# Mutating a minibinder against a polyketide cyclase

The target is a polyketide cyclase from Pseudomonadota.

Target sequence: MANIYNGLEFKTQLEAIWAAFFDLAEWDWWTNPVAVGDWKPDFKITFKCGHSECGGSHTLFASMIPVSSLDGVKDHPSLSHSFGIANKDGYSLADGGALFGTRPVATKWEIAHGSGGGIEDVLSRVHNANELWEKAIASVR

Starting binder sequence: QSEKEKLIENYIKALKEALKSEEAKKELEKARKAFYEFQGKFPFNREERERIAEAYRKAMEEAEKLQ

Here is the predicted structure of the unmutated complex.
């Protein structure tokens, strides 16, 4: 069925489409990262960041949910990790949690950039995101 | 780790053989199910994903030629 992308099977079609999108955006991605308390993210993703204070890249743990807007989403556990995620030894696993819906504008995370940072979405990081999203949809079976 | 690599290699081999017989198609289904259960427990790096993607793309191209 439409849950296969590049020979990998995903739990949902939405996850397969996001995986395809990440490849098109040239982000690195992994499935099934370690759980964070009771929250089990669907993906770990990494994208480049050109700010001198960011170390070259950012890593997010992400959940994918089937909503076209995040306006009504208030308590998803992915959004309680804006200050980073660390393992039991205190080593950083991710710069924060992220929530991904059914289109590029329906995404959200919050990370630091040195003394700045803020809330971002896929549109702030990928210039042709809507075009790449359509291509990602087309590439899932 | 060696278990993951073995499952990846078995899946790739099954993809290469899948169109040769009904027996090979059955082996592909078995290998994919084993790989899927393992996939849910462990992350893949880019190299592992690209190896699988290459084999999958070739198998789909061969399937189109036989259609």
């Amino acid at each position: 069925m439409a849950n296969i992308y590049n020979g990998l099977e995903f739990k949902t079609q939405l996850e397969a489409i996001w995986a395809a999108f990440f490849d098109l955006a040239e982000w690195d991605w992994w499935t099934n990262p370690v759980a964070v308390g009771d929250w089990k993210p669907d993906f770990k993703i990494t994208f480049k960041c050109g700010h001198s204070e960011c170390g070259g890249s950012h890593t997010l743990f992400a959940s994918m949910i089937p909503v076209s807007s995040l306006d009504g989403v208030k308590d998803h556990p992915s959004l309680s990790h804006s200050f980073g995620i660390a393992n039991k030894d205190g080593y950083s696993l991710a710069d924060g949690g992220a929530l991904f819906g059914t289109r590029p504008v329906a995404t959200k995370w919050e990370i630091a950039h040195g003394s700045g940072g803020g809330i971002e979405d896929v549109l702030s990081r990928v210039h042709n995101a809507n075009e790449l999203w359509e291509k990602a949809i087309a590439s899932v079976r | 780790q060696s278990e993951k690599e073995k499952l990846i290699e078995n899946y790739i081999k099954a993809l290469k053989e899948a169109l040769k017989s009904e027996e090979a198609k059955k082996e592909l289904e078995k290998a994919r199910k084993a790989f899927y259960e393992f996939q849910g427990k462990f992350p893949f790096n880019r190299e592992e994903r690209e190896r699988i993607a290459e084999a999958y793309r070739k198998a789909m191209e061969e399937a189109e030629k036989l259609q």

All structures and binding outcomes described here come from computation, not measurement.

## Arg46→Gln + Arg49→Asn + Ala53→Ser

Once Arg46→Gln + Arg49→Asn + Ala53→Ser is introduced, the predicted interaction with the target weakens sharply. In the starting binder, Arg46 forms a salt bridge with target Asp28, and Ala53 rests against target Asn6. Binder Arg49 pairs with the target's Asp23, lies across its Leu8 and Trp29, and hydrogen-bonds to the Trp29 backbone.

The mutant cannot be placed reliably on the target. Removing positive charges that face aspartates is a plausible cause, though no single mutation can be blamed. The starting design remains the running best.

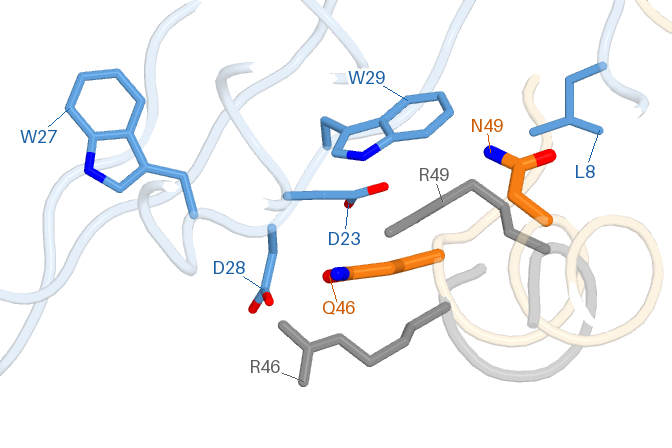
Arg49→Asn and Arg46→Gln, with old side chains in gray, new ones in orange, and target Leu8, Asp23, Trp27, Asp28 and Trp29 in blue. Here and below, any dashes link polar atoms that lie close in one sampled model; the text counts only contacts that most of the models share.

## Lys58→Glu

The short version for Lys58→Glu: predicted binding stays about the same. Neither side chain makes a lasting target contact from this spot on the binder's third helix, which probably explains why a charge reversal is tolerated. The mutation is not kept.

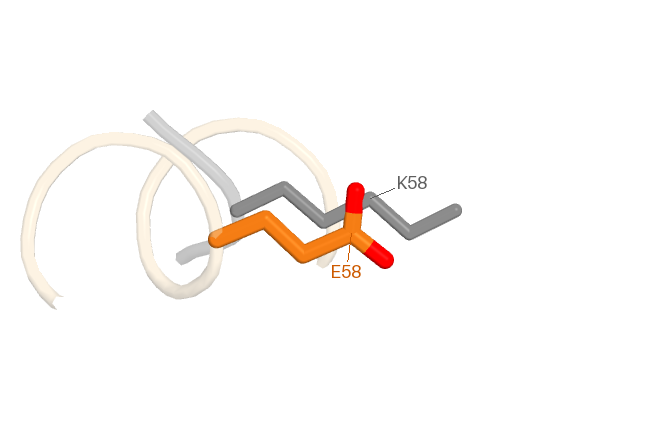
Lys58→Glu, with no target residue near enough to draw.

## Phe44→Leu

In the Phe44→Leu mutant, modelled binding is stronger than in the running best. Phe44, in the loop between the binder's second and third helices, hydrogen-bonds through its backbone to target Trp30. Leucine instead settles against target Leu8, while binder Arg32 picks up target Ile4. The smaller aliphatic side chain may fit this hydrophobic spot more easily than a ring. Leu44 is carried forward.

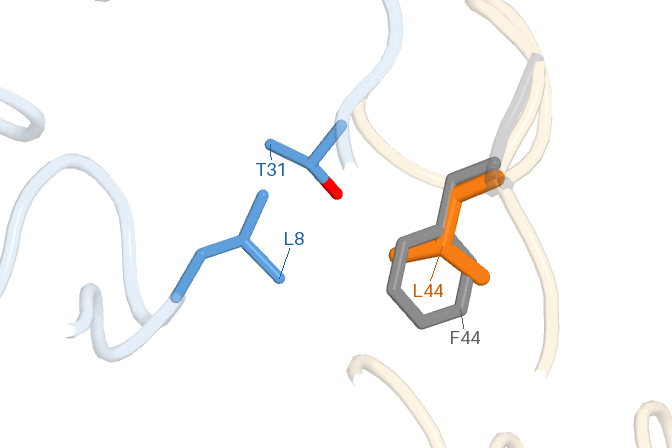
Phe44→Leu beside target Leu8 and Thr31.

## Lys25→Arg + Pro43→Asn

With Lys25→Arg + Pro43→Asn in place, the computed interaction strengthens. Binder position 25 has no persistent target contact before or after, and Asn43 leans on target Trp30 as the proline did. The new contact lies elsewhere, a salt bridge from binder Arg32 to target Glu9. Replacing proline might let the loop relax, but the two mutations' effects cannot be separated. Both join the running best.

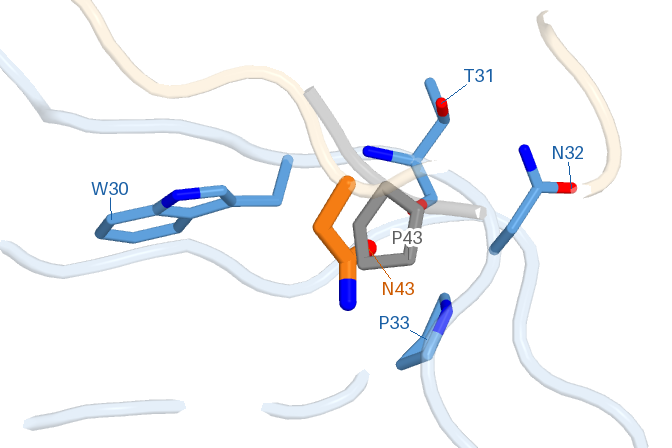
Pro43→Asn with target Trp30, Thr31, Asn32 and Pro33.

## Phe35→Ile + Gly40→Met + Arg46→Lys

For Phe35→Ile + Gly40→Met + Arg46→Lys, the prediction is better binding. On the binder's second helix, Ile35 only grazes target Leu8, where the phenylalanine was well seated. Gly40 hardly reached target Asn32, whereas Met40 extends to target Lys11. Binder Lys46 preserves the salt bridge to target Asp28.

Around them, binder Tyr36 gains target Phe10, and binder Asn43 hydrogen-bonds to the backbone and side chain of target Thr31. Binder Gln39 gives up its bond to the target's Glu9 backbone, and Leu44 leaves target Leu8. The gains apparently outweigh the losses, and all three mutations are kept.

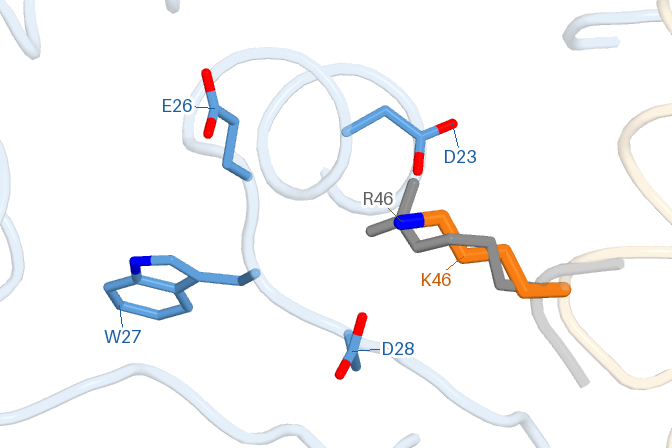
Arg46→Lys with target Asp23, Glu26, Trp27 and Asp28.

## Glu47→Lys

The Glu47→Lys mutant is expected to hold the target more tightly than the running best. Neither residue makes a stable contact, so any effect seems indirect. Binder Gln39 trades its backbone hydrogen bond to target Asn32 for backbone and side-chain bonds to target Thr31, which binder Met40 now also touches. Binder Arg49 loses its bond to the target's Trp29 backbone.

A positive charge may suit a helix that faces target Asp23 and Asp28, although the contacts do not establish this. Lys47 is carried forward.

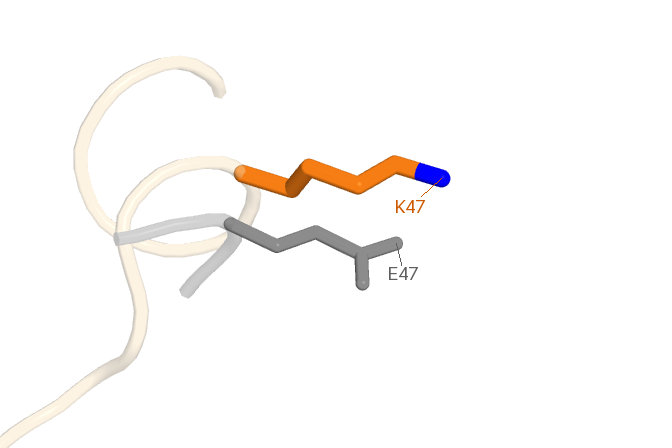
Glu47→Lys, with no target residue within drawing distance.

## Met40→Gln + Ala53→Glu

Once Met40→Gln + Ala53→Glu is made, the predicted interaction weakens greatly. Binder Met40 lay against target Thr31, its backbone bonded to target Asn32; glutamine merely brushes target Lys11 and Asn32. Binder Gln39 and Asn43 also lose hydrogen bonding to Thr31.

Binder Glu53 adds a hydrogen bond to target Asn6, and Arg49 recovers its bond to the target's Trp29 backbone, but these seem not to offset the loosening around Thr31. Either mutation could contribute, and neither is kept.

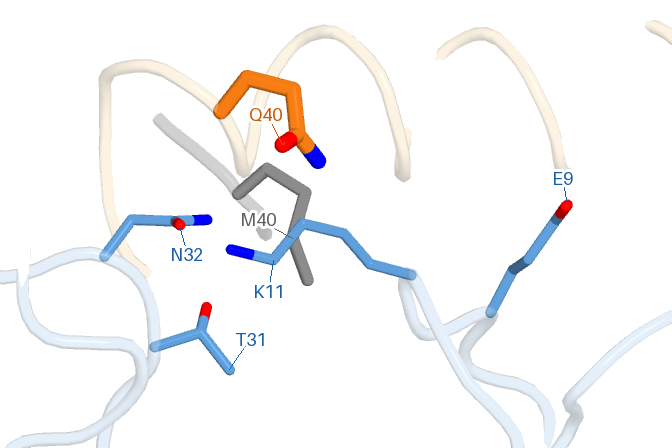
Met40→Gln with target Glu9, Lys11, Thr31 and Asn32.

## Met40→Ile

The short version for Met40→Ile: much worse predicted binding. Isoleucine keeps the backbone bond to target Asn32 but loses the packing against target Thr31, and binder Gln39 loses its side-chain bond to that threonine. A new contact from binder Lys33 to target Glu9 and the restored bond from Arg49 to target Trp29 do not compensate. Hydrophobicity alone seems insufficient, since a shorter, β-branched residue lacks methionine's flexible reach. Met40 stays.

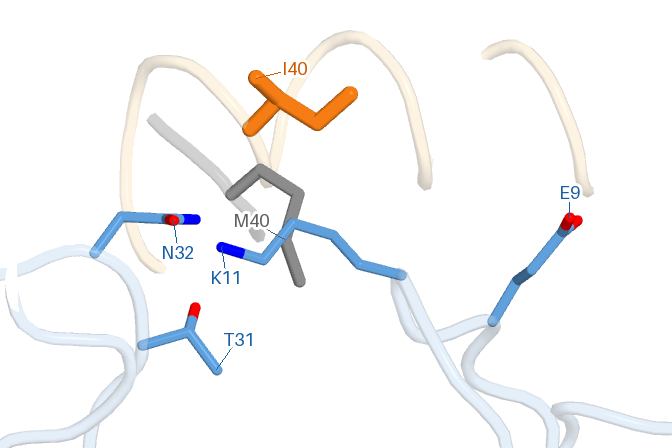
Met40→Ile with target Glu9, Lys11, Thr31 and Asn32.

## Tyr56→Trp

In the Tyr56→Trp mutant, computed binding is weaker than in the running best. Either ring covers target Ile4, Asn6, Gly7 and Arg141. Farther off, binder Arg32 and Lys33 gain target Glu9 and Arg49 regains the target's Trp29 backbone, but binder Gln39 and Met40 let go of target Thr31. Perhaps the bulkier indole nudges the binder enough to disturb that region. Tyr56 is retained.

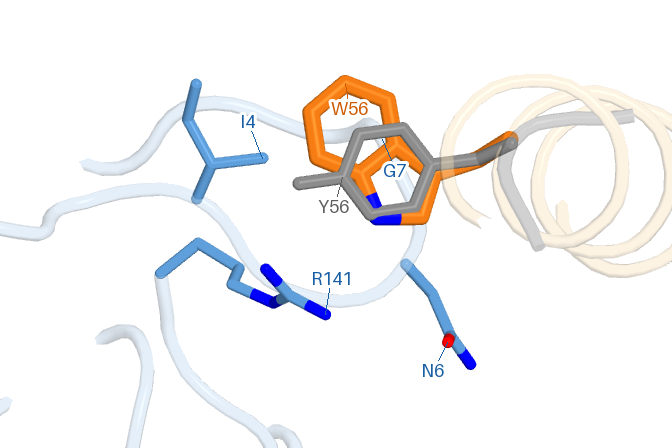
Tyr56→Trp with target Ile4, Asn6, Gly7 and Arg141.

## Tyr11→Phe + Arg32→Phe

After Tyr11→Phe + Arg32→Phe, the modelled interaction becomes far weaker. Binder Phe11 still touches target Gly7 but lacks the hydroxyl that bonded to its backbone. Binder Phe32 keeps the arginine's contact with target Ile4 and adds Gly7. The lost hydrogen bond is a natural suspect, though removing a positive charge near target Glu9 could matter too. Both mutations are dropped.

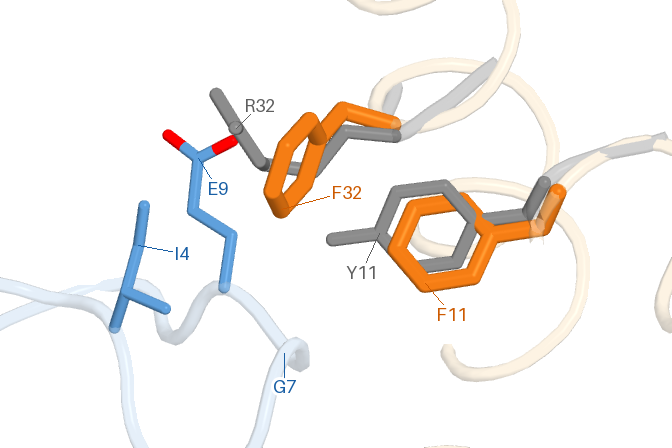
Arg32→Phe and Tyr11→Phe with target Ile4, Gly7 and Glu9.

## Tyr36→Glu

For Tyr36→Glu, the prediction is much poorer binding. The tyrosine lay against target Glu9 and Phe10, while glutamate only skims target Lys11 and Asn32, and the binder shifts position. Its Tyr11 and Arg32 now meet target Glu9, and its Leu15 meets target Gly7, but contacts with target Ile4 and Thr31 are lost. Glutamate probably both removes a packing surface and repels Glu9. The running best keeps Tyr36.

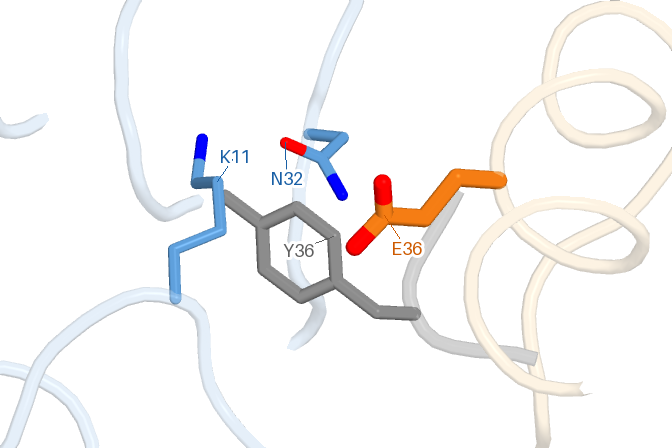
Tyr36→Glu near target Lys11 and Asn32, with the old binder superimposed on the new pose.

## Met40→Gly

In the Met40→Gly mutant, predicted affinity is far below that of the running best. Glycine scarcely reaches target Asn32 and offers target Thr31 no side chain. Binder Gln39 loses its bonds to Thr31 as well, although Arg49 regains the target's Trp29 backbone. This reversion isolates one member of the earlier triple mutation and suggests that methionine steadies its neighbor besides making its own contact. Met40 stays.

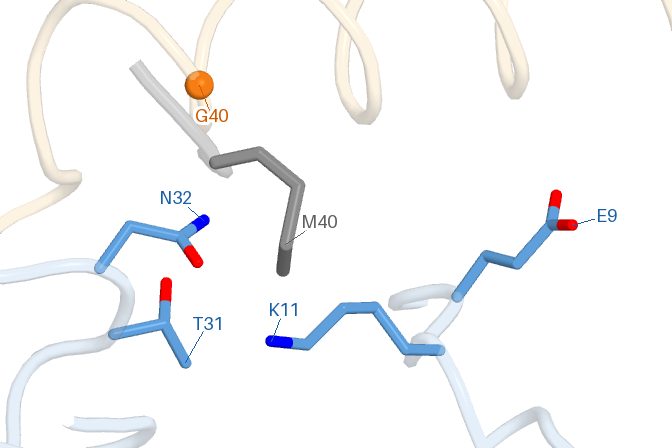
Met40→Gly with target Glu9, Lys11, Thr31 and Asn32.

## Tyr56→Pro

Once Tyr56→Pro is introduced, the computed interaction weakens drastically. The ring that spanned target Ile4, Asn6, Gly7 and Arg141 is gone, and no trustworthy bound arrangement emerges. Proline also lacks the amide hydrogen that helical bonding needs, so it may distort the binder's third helix. The mutation is discarded.

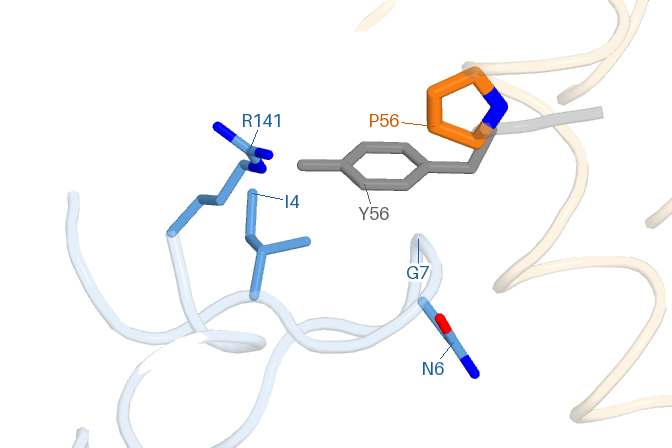
Tyr56→Pro overlaid on the earlier design's pose, with target Ile4, Asn6, Gly7 and Arg141.

## Gln39→Phe

In short, Gln39→Phe is expected to worsen binding. The ring contacts target Leu8, Phe10, Trp29 and Thr31, but the glutamine's hydrogen bonds to Thr31 give way to a backbone bond to target Asn32. Binder Met40 moves from Thr31 to target Phe10 and Lys11, binder Tyr36 loses Phe10, and binder Arg32 pairs with target Glu9. The added packing appears to be worth less than the polar arrangement it displaces. Gln39 is retained.

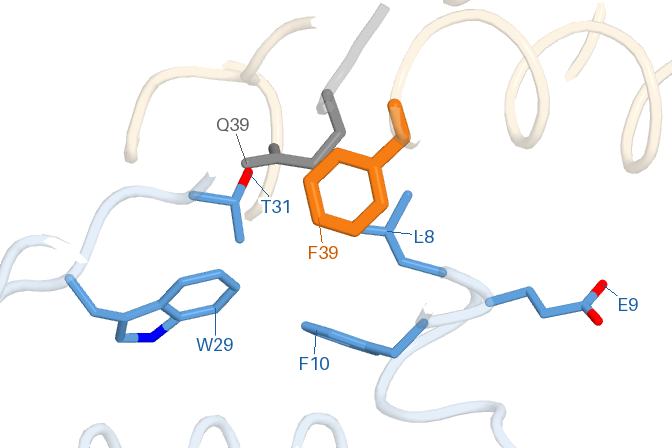
Gln39→Phe with target Leu8, Glu9, Phe10, Trp29 and Thr31.

## Ile35→Trp + Ile52→Phe + Tyr56→Trp

In the Ile35→Trp + Ile52→Phe + Tyr56→Trp mutant, modelled binding is much weaker than in the running best. Binder Trp35 makes fuller contact with target Leu8, while Phe52 and Trp56 keep their predecessors' partners. Binder Gln39 gains target Leu8 and the Glu9 backbone, and binder Arg32 exchanges target Ile4 for Glu9.

Binder Tyr11, however, loses target Gly7 altogether. The enlarged side chains may collectively crowd it away from the target's backbone. None is carried forward.

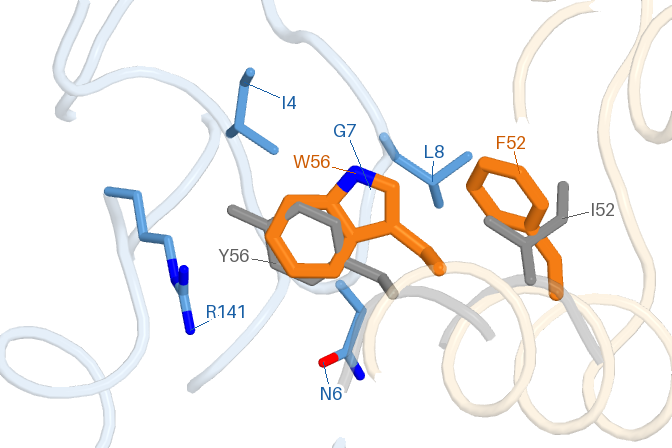
Tyr56→Trp and Ile52→Phe with target Ile4, Asn6, Gly7, Leu8 and Arg141.

## Tyr56→Arg

With Tyr56→Arg, the predicted interaction weakens severely. Arginine keeps target Asn6 and Gly7 but loses target Ile4 and Arg141. It is probably a poor substitute for a ring against the isoleucine, and its charge may repel Arg141. Tyr56 stays.

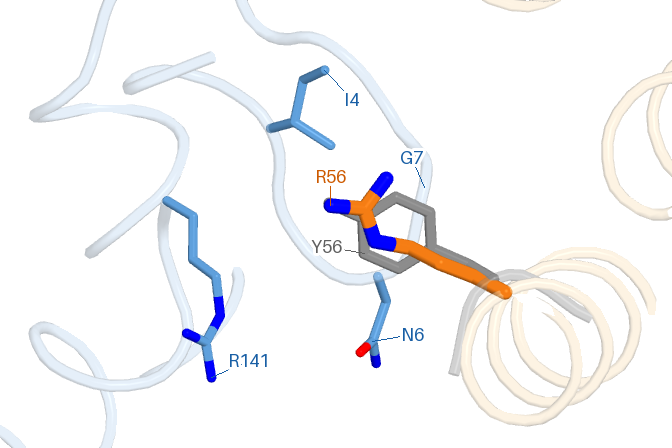
Tyr56→Arg with target Ile4, Asn6, Gly7 and Arg141.

## Ile52→Gln

The short version for Ile52→Gln: far worse predicted binding. Binder Ile52 sits against target Gly7 and Leu8, and with glutamine there the complex cannot be modelled with confidence. A polar amide is presumably costly to bury against this nonpolar patch. The running best is unchanged.

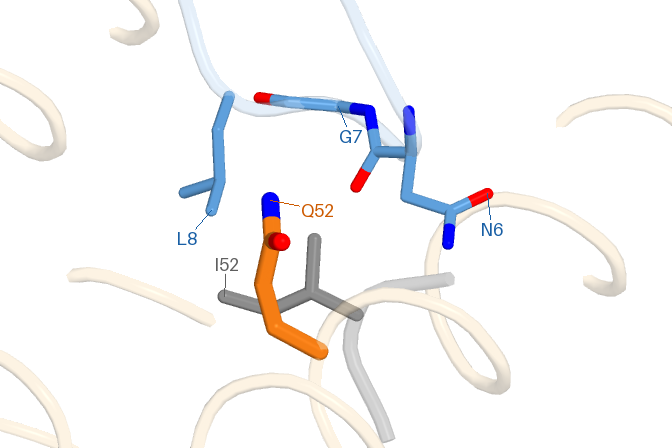
Ile52→Gln with target Asn6, Gly7 and Leu8.

## The final design and what the target favors

The best design overall is the one reached with Glu47→Lys. It carries Lys25→Arg + Phe35→Ile + Gly40→Met + Pro43→Asn + Phe44→Leu + Arg46→Lys + Glu47→Lys, and is predicted to bind far better than the starting design, with a confidently modelled interface.

Final binder sequence: QSEKEKLIENYIKALKEALKSEEARKELEKARKAIYEFQMKFNLNKKERERIAEAYRKAMEEAEKLQ

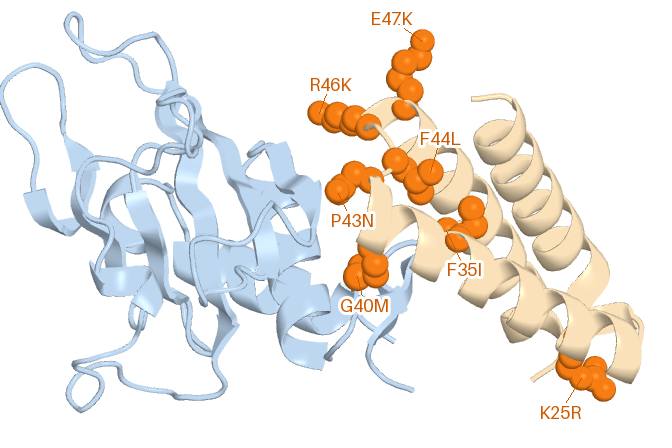
The whole final complex, with the target in pale blue, the binder in pale orange and side chains that differ from the start as orange spheres.

The predictions favor a binder that covers the target's Ile4 to Phe10 stretch with closely fitted side chains. On the binder, that means hydrophobic Ile52 against target Gly7 and Leu8, aromatic Tyr36 over target Glu9 and Phe10, and Tyr11 offering a hydroxyl to the target's Gly7 backbone. Tyrosine is preferred at position 56, where it reaches target Ile4 and Arg141. Binder Arg32, Ala53 and Met60 complete this surface against target Ile4, Asn6 and Arg141, respectively.

Around target Thr31, the predictions favor hydrogen-bonding amides at binder positions 39 and 43, with a long, flexible methionine at 40. Positive charge early in the third helix also appears helpful, although the starting salt bridges are not among the final contacts, where binder Arg49 lies against target Leu8 and Trp29.

The changes to avoid are shortening Met40, making Ile52 polar, putting an acid at 36, and placing proline or arginine at 56. Extra aromatic bulk at 39 or 56 is also disfavored, as is enlarging 35, 52 and 56 together. New contacts elsewhere do not improve predicted binding in any mutant that gives up hydrogen bonding to target Thr31 or Gly7.